A tyrosine on a helix of bacterial dihydrofolate reductase, the enzyme that regenerates tetrahydrofolate, was the landmark of our site. Against this target we began with a helical minibinder of 68 residues. Every structure and effect I describe was predicted by computer, and none was measured.

The target sequence: MRKLVYDVAASLDNFISHSDGSIKGFQMEGEFVNDFLERIRSYGIALMGRKTYEWGYAYGLQEGEPAYTQVNPSLMNYIFSRTLTFEPGPLIELIGENEIEFIKQLKAGEGNPIWLCGGGELAGALLEAQLIDELVIKLNPVVLGEGIRLFGSAQTPAALQLVESKSYSNGVILLRYRIQTS

The starting binder: NKEERKEKYLKYLEIVGEKLPDEIKEEFEALIEKLKNNEITIREFREKAFELLKDYDGLYYYMVPPGQ

Folding the sequences together gives this model.
């Protein structure tokens, strides 16, 4: 079984980005970056919604390219989209249907944990399906006032158990929660 | 579109360049100029920039999408 970990930056008021996908106001430097890079190296699979994948284009990601392979050369990418049409590659595939069942089958397999990168709507759907095992939040010292919610439009309550917290000198706080399933 | 994506990436790269140690800043900015002039592709830029930044702890993170 693979654990599914939603590992994501969030504002104090629980947005993962501005509405347009911008991360203006989020920290991109500091001690927490090295810790995050080590976590990226520890994952076996990355899950991304379409908007999360396309947002990477502003940071040099090319269409059809697996994200993060310069940090983790074996990281398998699954991009959830009905509209993207790039060809699959060794470390990247498009998933356009049966998303929940596909992810259940990934979790049943063996290997390193699954990293849910985002975005909010995909995270909300996986929360509703009780597929998220852990939440790792890089809580940023910023209030955005608007944006993409951490779990999108989902209205599903879930109890959390704090596993770990760590403060960084730049005001970022790492919060690790186990999500309790019924 | 691709041109709009490249313009956003170039704006990001200029911000990154301002943050770099002085000993590598000039070389990084020269790579940006080559990209602006279409002398190298974005993929080629990222490869060269990664090699330049890899020995500076944490800095190569700027060459991948920030994790949301």
């Amino acid at each position: 079984m693979r654990k599914l970990v939603y590992d994501v930056a969030a504002s104090l008021d629980n947005f993962i980005s501005h509405s347009d996908g911008s991360i203006k106001g989020f920290q991109m430097e500091g001690e927490f970056v090295n810790d995050f890079l080590e976590r990226i190296r520890s994952y076996g699979i990355a899950l991304m919604g379409r908007k999360t994948y396309e947002w990477g284009y502003a940071y040099g990601l090319q269409e059809g390219e697996p994200a993060y392979t310069q940090v983790n050369p074996s990281l398998m990418n699954y991009i959830f989209s009905r509209t993207l049409t790039f060809e699959p590659g060794p470390l990247i595939e498009l998933i356009g249907e049966n998303e929940i069942e596909f992810i259940k089958q990934l979790k049943a397999g063996e290997g390193n944990p699954i990293w849910l990168c985002g975005g909010g709507e995909l995270a909300g759907a996986l929360l509703e399906a009780q597929l998220i095992d852990e939440l790792v939040i890089k809580l940023n010292p910023v209030v955005l006032g608007e944006g993409i919610r951490l779990f999108g439009s989902a209205q599903t309550p879930a109890a959390l158990q704090l596993v770990e917290s760590k403060s960084y000198s730049n005001g970022v706080i790492l919060l690790r929660y186990r999500i309790q399933t019924s | 579109n691709k041109e709009e994506r490249k313009e956003k990436y170039l704006k990001y790269l200029e911000i990154v360049g301002e943050k770099l140690p002085d000993e590598i800043k000039e070389e990084f900015e020269a790579l940006i100029e080559k990209l602006k002039n279409n002398e190298i592709t974005i993929r080629e830029f990222r490869e060269k920039a990664f090699e330049l930044l890899k020995d500076y702890d944490g800095l190569y993170y700027y060459m991948v999408p920030p994790g949301q």

That landmark, target Tyr59, met the binder's first helix. The binder's third helix lay along the target loop from Gly60 to Val71, and its fourth helix and tail reached the region from Met28 to Leu37. Each candidate carried replacements in the binder and was compared with the parent, the best design up to that point.

We began with p.Lys19Asn/p.Ile42Leu. Binder Lys19 had formed a salt bridge with target Glu29, and Ile42 had rested against target Gly60 and Gln62. Predicted affinity declined sharply. The complex could not be modelled reliably, so lost charge and altered branching remained possible causes that we could not separate.

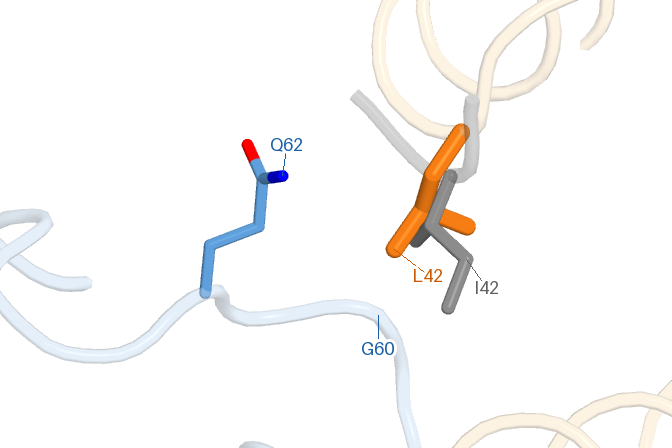
The p.Ile42Leu replacement beside target Gly60 and Gln62, with the old side chain gray, the new one orange and target residues blue. Only one of the repeated predictions is pictured each time, with dashes for its possible hydrogen bonds; the description keeps to bonds found in a majority of the models.

Next came p.Val64Leu, in the binder's tail, where valine had touched target Val71. Modelled binding was preserved, and the parent stayed. Leucine also reached target Tyr68, but contacts slipped elsewhere, perhaps offsetting the extra hydrophobic surface.

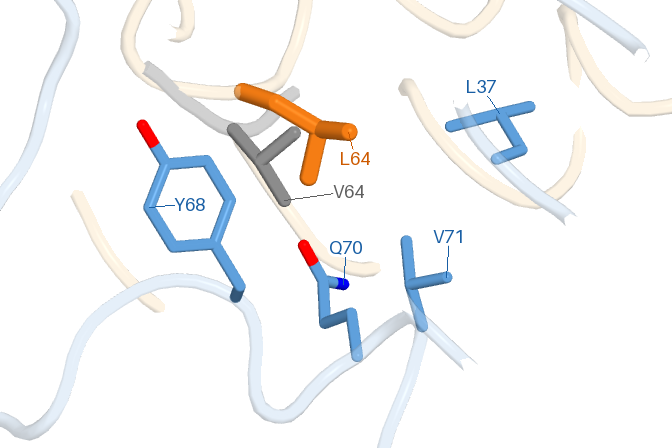
The p.Val64Leu replacement with target Leu37, Tyr68, Gln70 and Val71.

In p.Tyr61Phe/p.Gly67Phe, the original Tyr61 had leaned on target Val33, Phe36 and Leu37, while Gly67 had only grazed target Ala9, Phe36 and Tyr68. The prediction was no change in affinity. Phe61 sat against target Met28, Val33 and Phe36, and Phe67 against target Met48, Thr52, Ala67 and Tyr68. The hydroxyl at 61 seemed dispensable, although opposing effects might have cancelled.

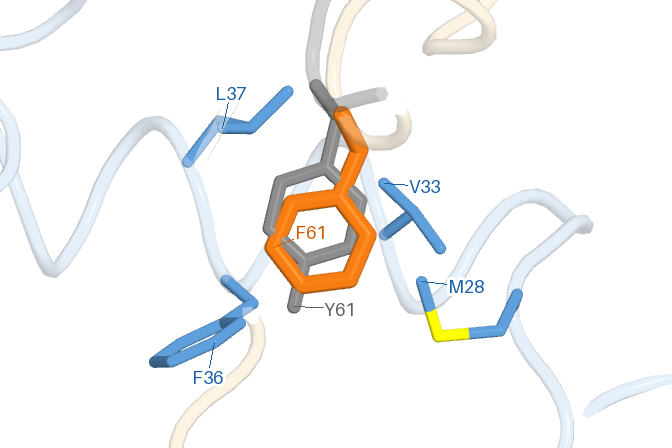
The p.Tyr61Phe replacement with target Met28, Val33, Phe36 and Leu37.

Then p.Glu47Asn changed a third-helix residue that had brushed target Gln70. With it in place, the binder was predicted to match the parent. Asparagine hydrogen-bonded to that glutamine, but hydrogen bonds disappeared elsewhere, and an exposed one probably earns little against competing water.

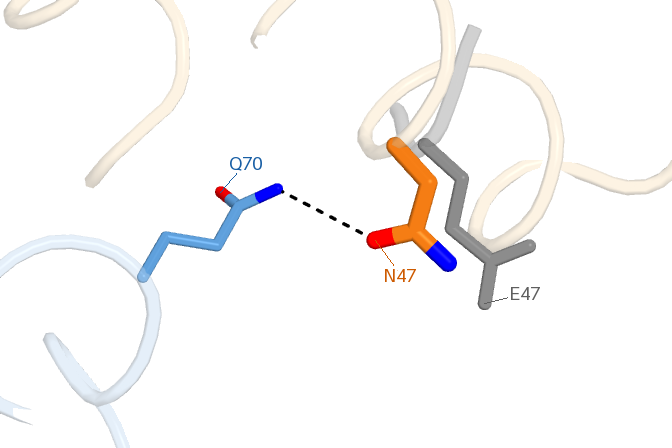
The p.Glu47Asn replacement with target Gln70.

One turn away, p.Arg43Asn replaced an arginine that had paired with target Glu65. This change impaired computed binding. The short, neutral asparagine scarcely reached target Gln62 and Glu65, suggesting that this position needed length, positive charge or both.

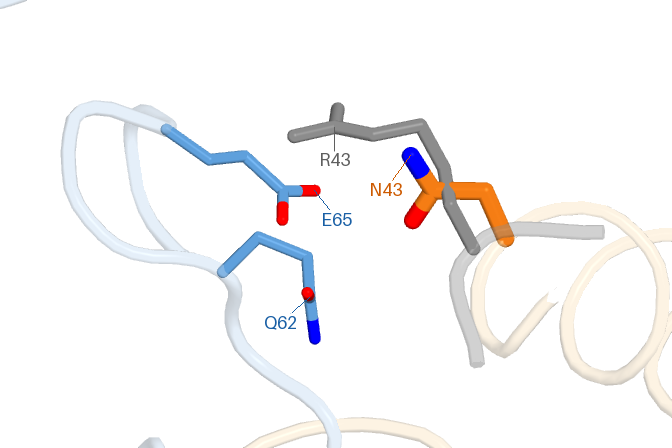
The p.Arg43Asn replacement with target Gln62 and Glu65.

We returned to the tail with p.Gly67Ser, at the glycine loosely neighboring target Ala9, Phe36 and Tyr68. Predicted affinity held steady. Serine touched target Phe36 and hydrogen-bonded to target Lys138 and the Ala9 backbone. Those bonds may only have repaid the cost of taking its hydroxyl out of water.

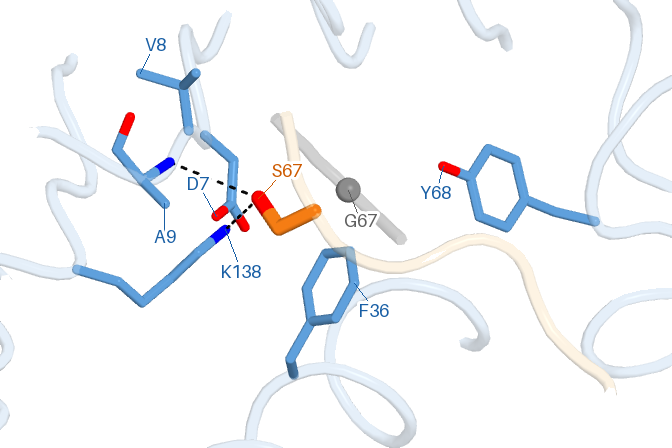
The p.Gly67Ser replacement near target Ala9, Phe36, Tyr68 and Lys138.

The candidate p.Lys19Tyr/p.Arg43Leu changed the binder's salt-bridge partners for target Glu29 and Glu65, respectively. Modelled binding was diminished. Tyr19 lay against target Met28 and Glu29, and Leu43 against target Gln62. Packing apparently made a poor substitute for charge pairing, though the loss at 43 alone might have explained the result.

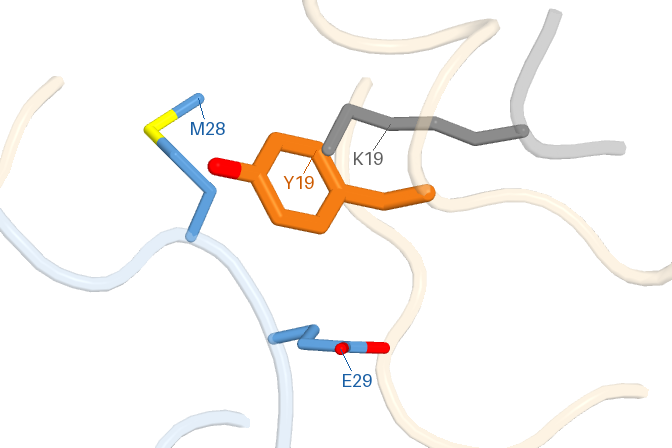
The p.Lys19Tyr replacement with target Met28 and Glu29.

With p.Tyr12His/p.Phe50Trp we came to the landmark: binder Tyr12 had pressed on target Tyr59, and Phe50 on target Gln70. The prediction was a loss of affinity. His12 kept its partner, while Trp50 made only glancing contact with target Arg41 and Gln70. Either the smaller, more polar ring or the bulkier one could have fitted less well.

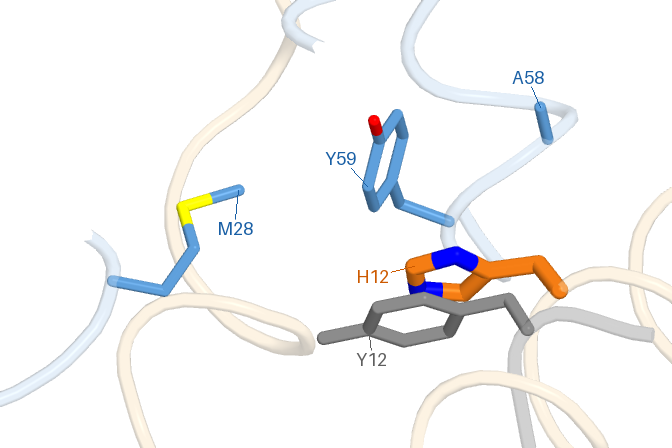
The p.Tyr12His replacement with target Met28, Ala58 and Tyr59.

Next, p.Lys34Glu reversed a charge on the binder's second helix, where lysine had made no lasting contact with the target. This binder was predicted to outbind the parent, and it became the new parent. Glutamate made no lasting contact either, so the interface did not explain the gain. An effect on the binder's own charge balance was one possibility.

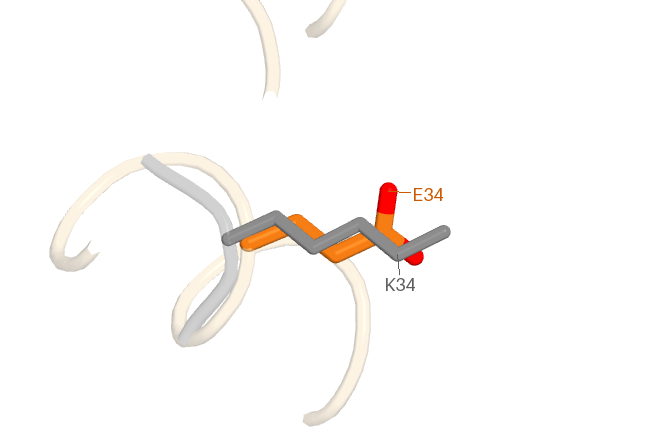
The p.Lys34Glu replacement, with no target residue close enough to be drawn.

On that background came p.Phe50Ile/p.Tyr61Asn, replacing the rings that had met target Gln70 and the Val33, Phe36 and Leu37 patch. The pair weakened computed binding. Ile50 still touched target Gln70, but Asn61 retained only target Val33. A small amide probably covered that greasy patch poorly, although isoleucine may have contributed to the decline.

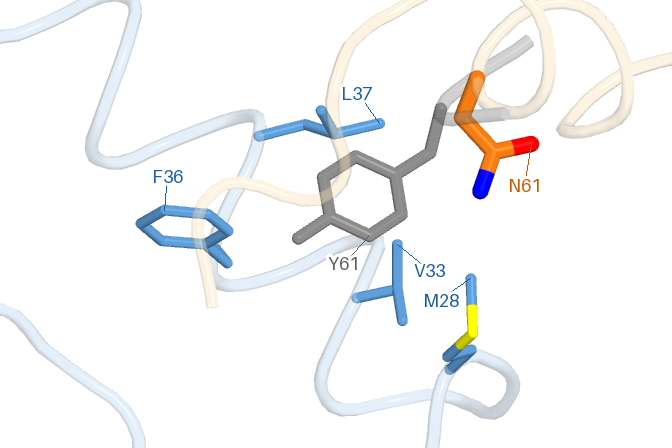
The p.Tyr61Asn replacement with target Met28, Val33, Phe36 and Leu37.

In p.Gly58Asn/p.Val64Leu, binder Gly58 had skimmed target Val33, Asn34 and Leu37, and Val64 in this parent had touched target Tyr68 and Val71. Predicted affinity improved, and both replacements were carried forward. Asn58 settled against target Gly30, with its backbone hydrogen-bonding to the Gly30 backbone and to target Asn34. Leu64 kept the same partners, and binder Tyr61 shifted from target Leu37 toward Met28 and Phe32. Since leucine alone had been neutral earlier, a backbone reseated by Asn58 was the likelier cause, but asparagine was never tried alone.

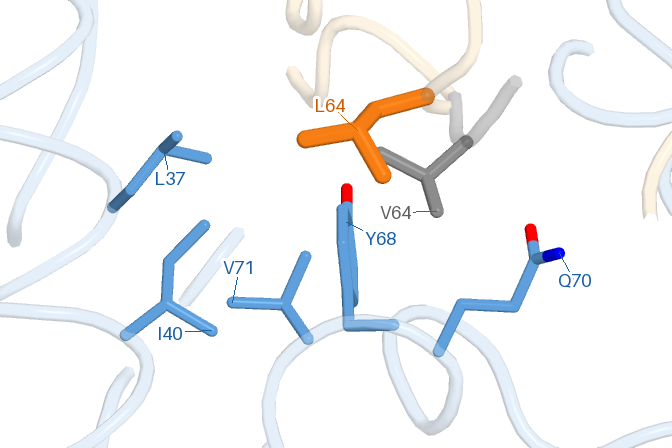
The p.Val64Leu replacement with target Leu37, Ile40, Tyr68, Gln70 and Val71.

Then p.Leu13Ala shortened a first-helix residue that had no persistent contact with the target. Modelled binding was greatly diminished. Alanine made none either, yet binder Asn58 lost its backbone bonds and moved toward target Val33 and Asn34. I inferred that leucine had supported the binder's fold, keeping the contact residues in position.

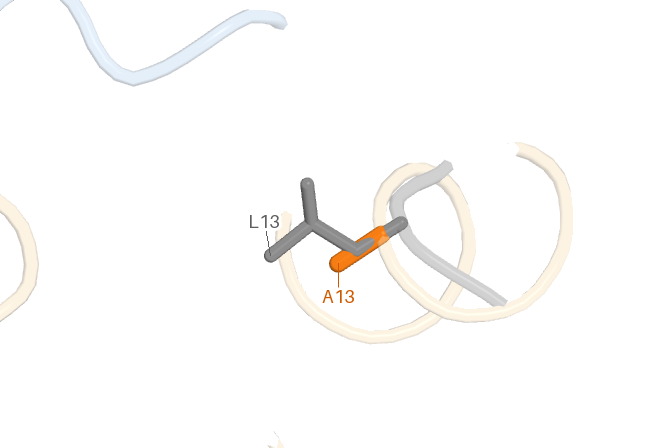
The p.Leu13Ala replacement, with no target residue near enough to be shown.

The candidate p.Tyr9Ile/p.Tyr12Met changed both binder tyrosines lying against target Tyr59, with Tyr9 also covering target Gly60. The prediction was a large loss of affinity. No trustworthy arrangement of the complex emerged. Aliphatic side chains plausibly could not reproduce the broad, flat surface of the rings, though their separate contributions were unknown.

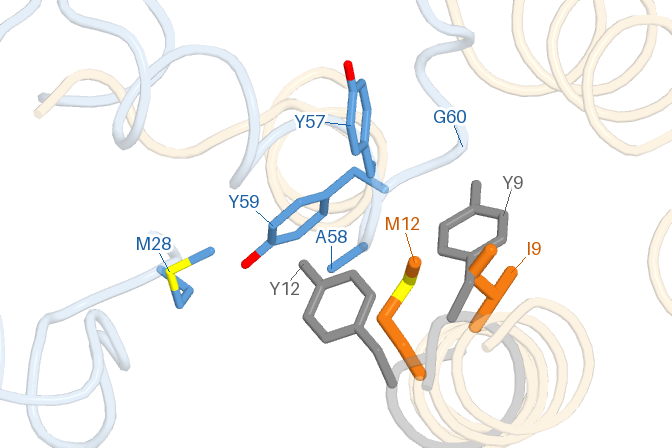
The p.Tyr9Ile/p.Tyr12Met replacements near target Tyr57, Ala58, Tyr59 and Gly60.

For p.Tyr12Arg/p.Arg46Lys, the old Tyr12 had again touched target Tyr59, while Arg46 had packed against target Gly60, hydrogen-bonded to its backbone and paired with target Glu65. This binder was predicted to underperform the parent by a wide margin. Both new residues kept those contacts, so the immediate partners did not explain it. Binder Asn58 lost the hydrogen bonds made by its backbone, hinting at a wider shift.

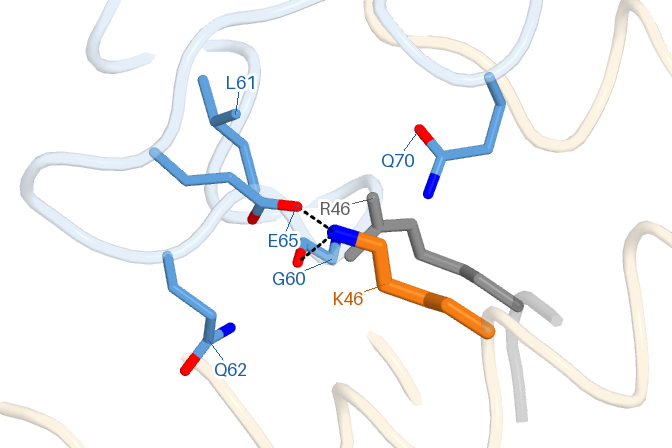
The p.Arg46Lys replacement near target Gly60, Gln62 and Glu65.

In p.Tyr9Leu/p.Tyr62His, binder Tyr9 had covered target Tyr59 and Gly60, and Tyr62 had rested on target Met28 and Glu29, hydrogen-bonding to the latter. The changes severely impaired computed binding. Leu9 kept its partners, and His62 kept the hydrogen bond but lost its packing against target Glu29. The backbone bonds of binder Asn58 vanished again. Smaller side chains may have supported the interface less well at either position.

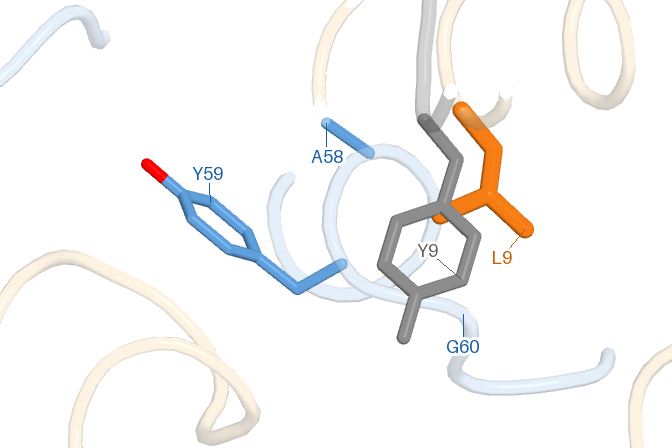
The p.Tyr9Leu replacement with target Ala58, Tyr59 and Gly60.

The candidate p.Leu59Tyr/p.Gln68His changed binder Leu59, which had touched target Glu29, and the terminal Gln68, which had touched target Ile16. Predicted affinity declined. Both contacts survived, and His68 added target Ile23, so the contacts offered no clear reason for the decline.

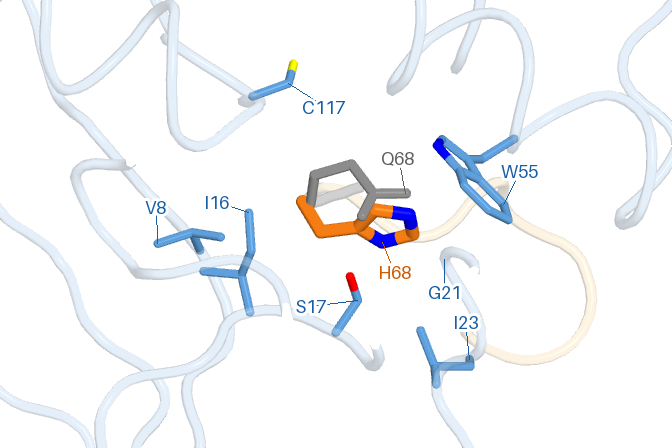
The p.Gln68His replacement near target Ile16, Ser17, Ile23 and Trp55.

The best design overall was therefore p.Lys34Glu/p.Gly58Asn/p.Val64Leu, with a confidently modelled interface and far better predicted binding than the start.

Its sequence: NKEERKEKYLKYLEIVGEKLPDEIKEEFEALIEELKNNEITIREFREKAFELLKDYDNLYYYMLPPGQ

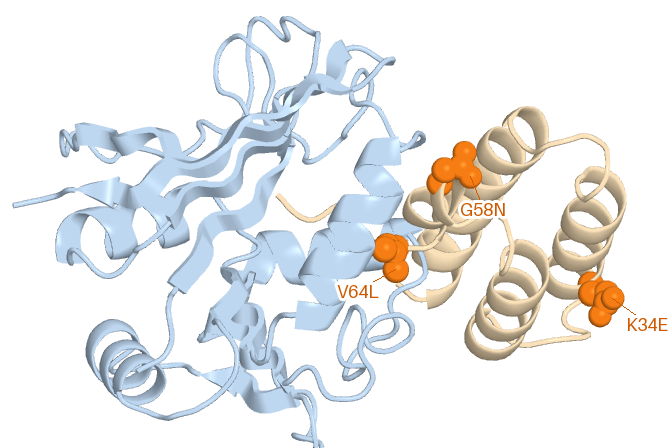
The final complex, with the target pale blue, the binder pale orange and side chains that differ from the start as orange spheres.

So what did this target want? The predictions favored keeping the binder's tyrosines at 9 and 12 against target Tyr59, and at 62 against target Met28 and Glu29. They favored an aromatic ring at 61 on the patch around target Val33 and Phe36, and Phe50 against target Gln70. Much of that evidence came from paired replacements.

Along the target's Gly60 to Glu65 loop, they favored retaining binder Arg46 and Arg43, although Arg43 ended up packing against target Gln62 without its salt bridge. Binder Asn58, accompanied by Leu64, appeared to anchor the backbone at target Gly30 and Asn34. Away from the interface, Leu13 and Glu34 were preferred.

The things to avoid, by these predictions, were giving up the interface rings, shortening Arg43 and trimming Leu13. Extra contacts at binder positions 47 and 67 brought no computed gain.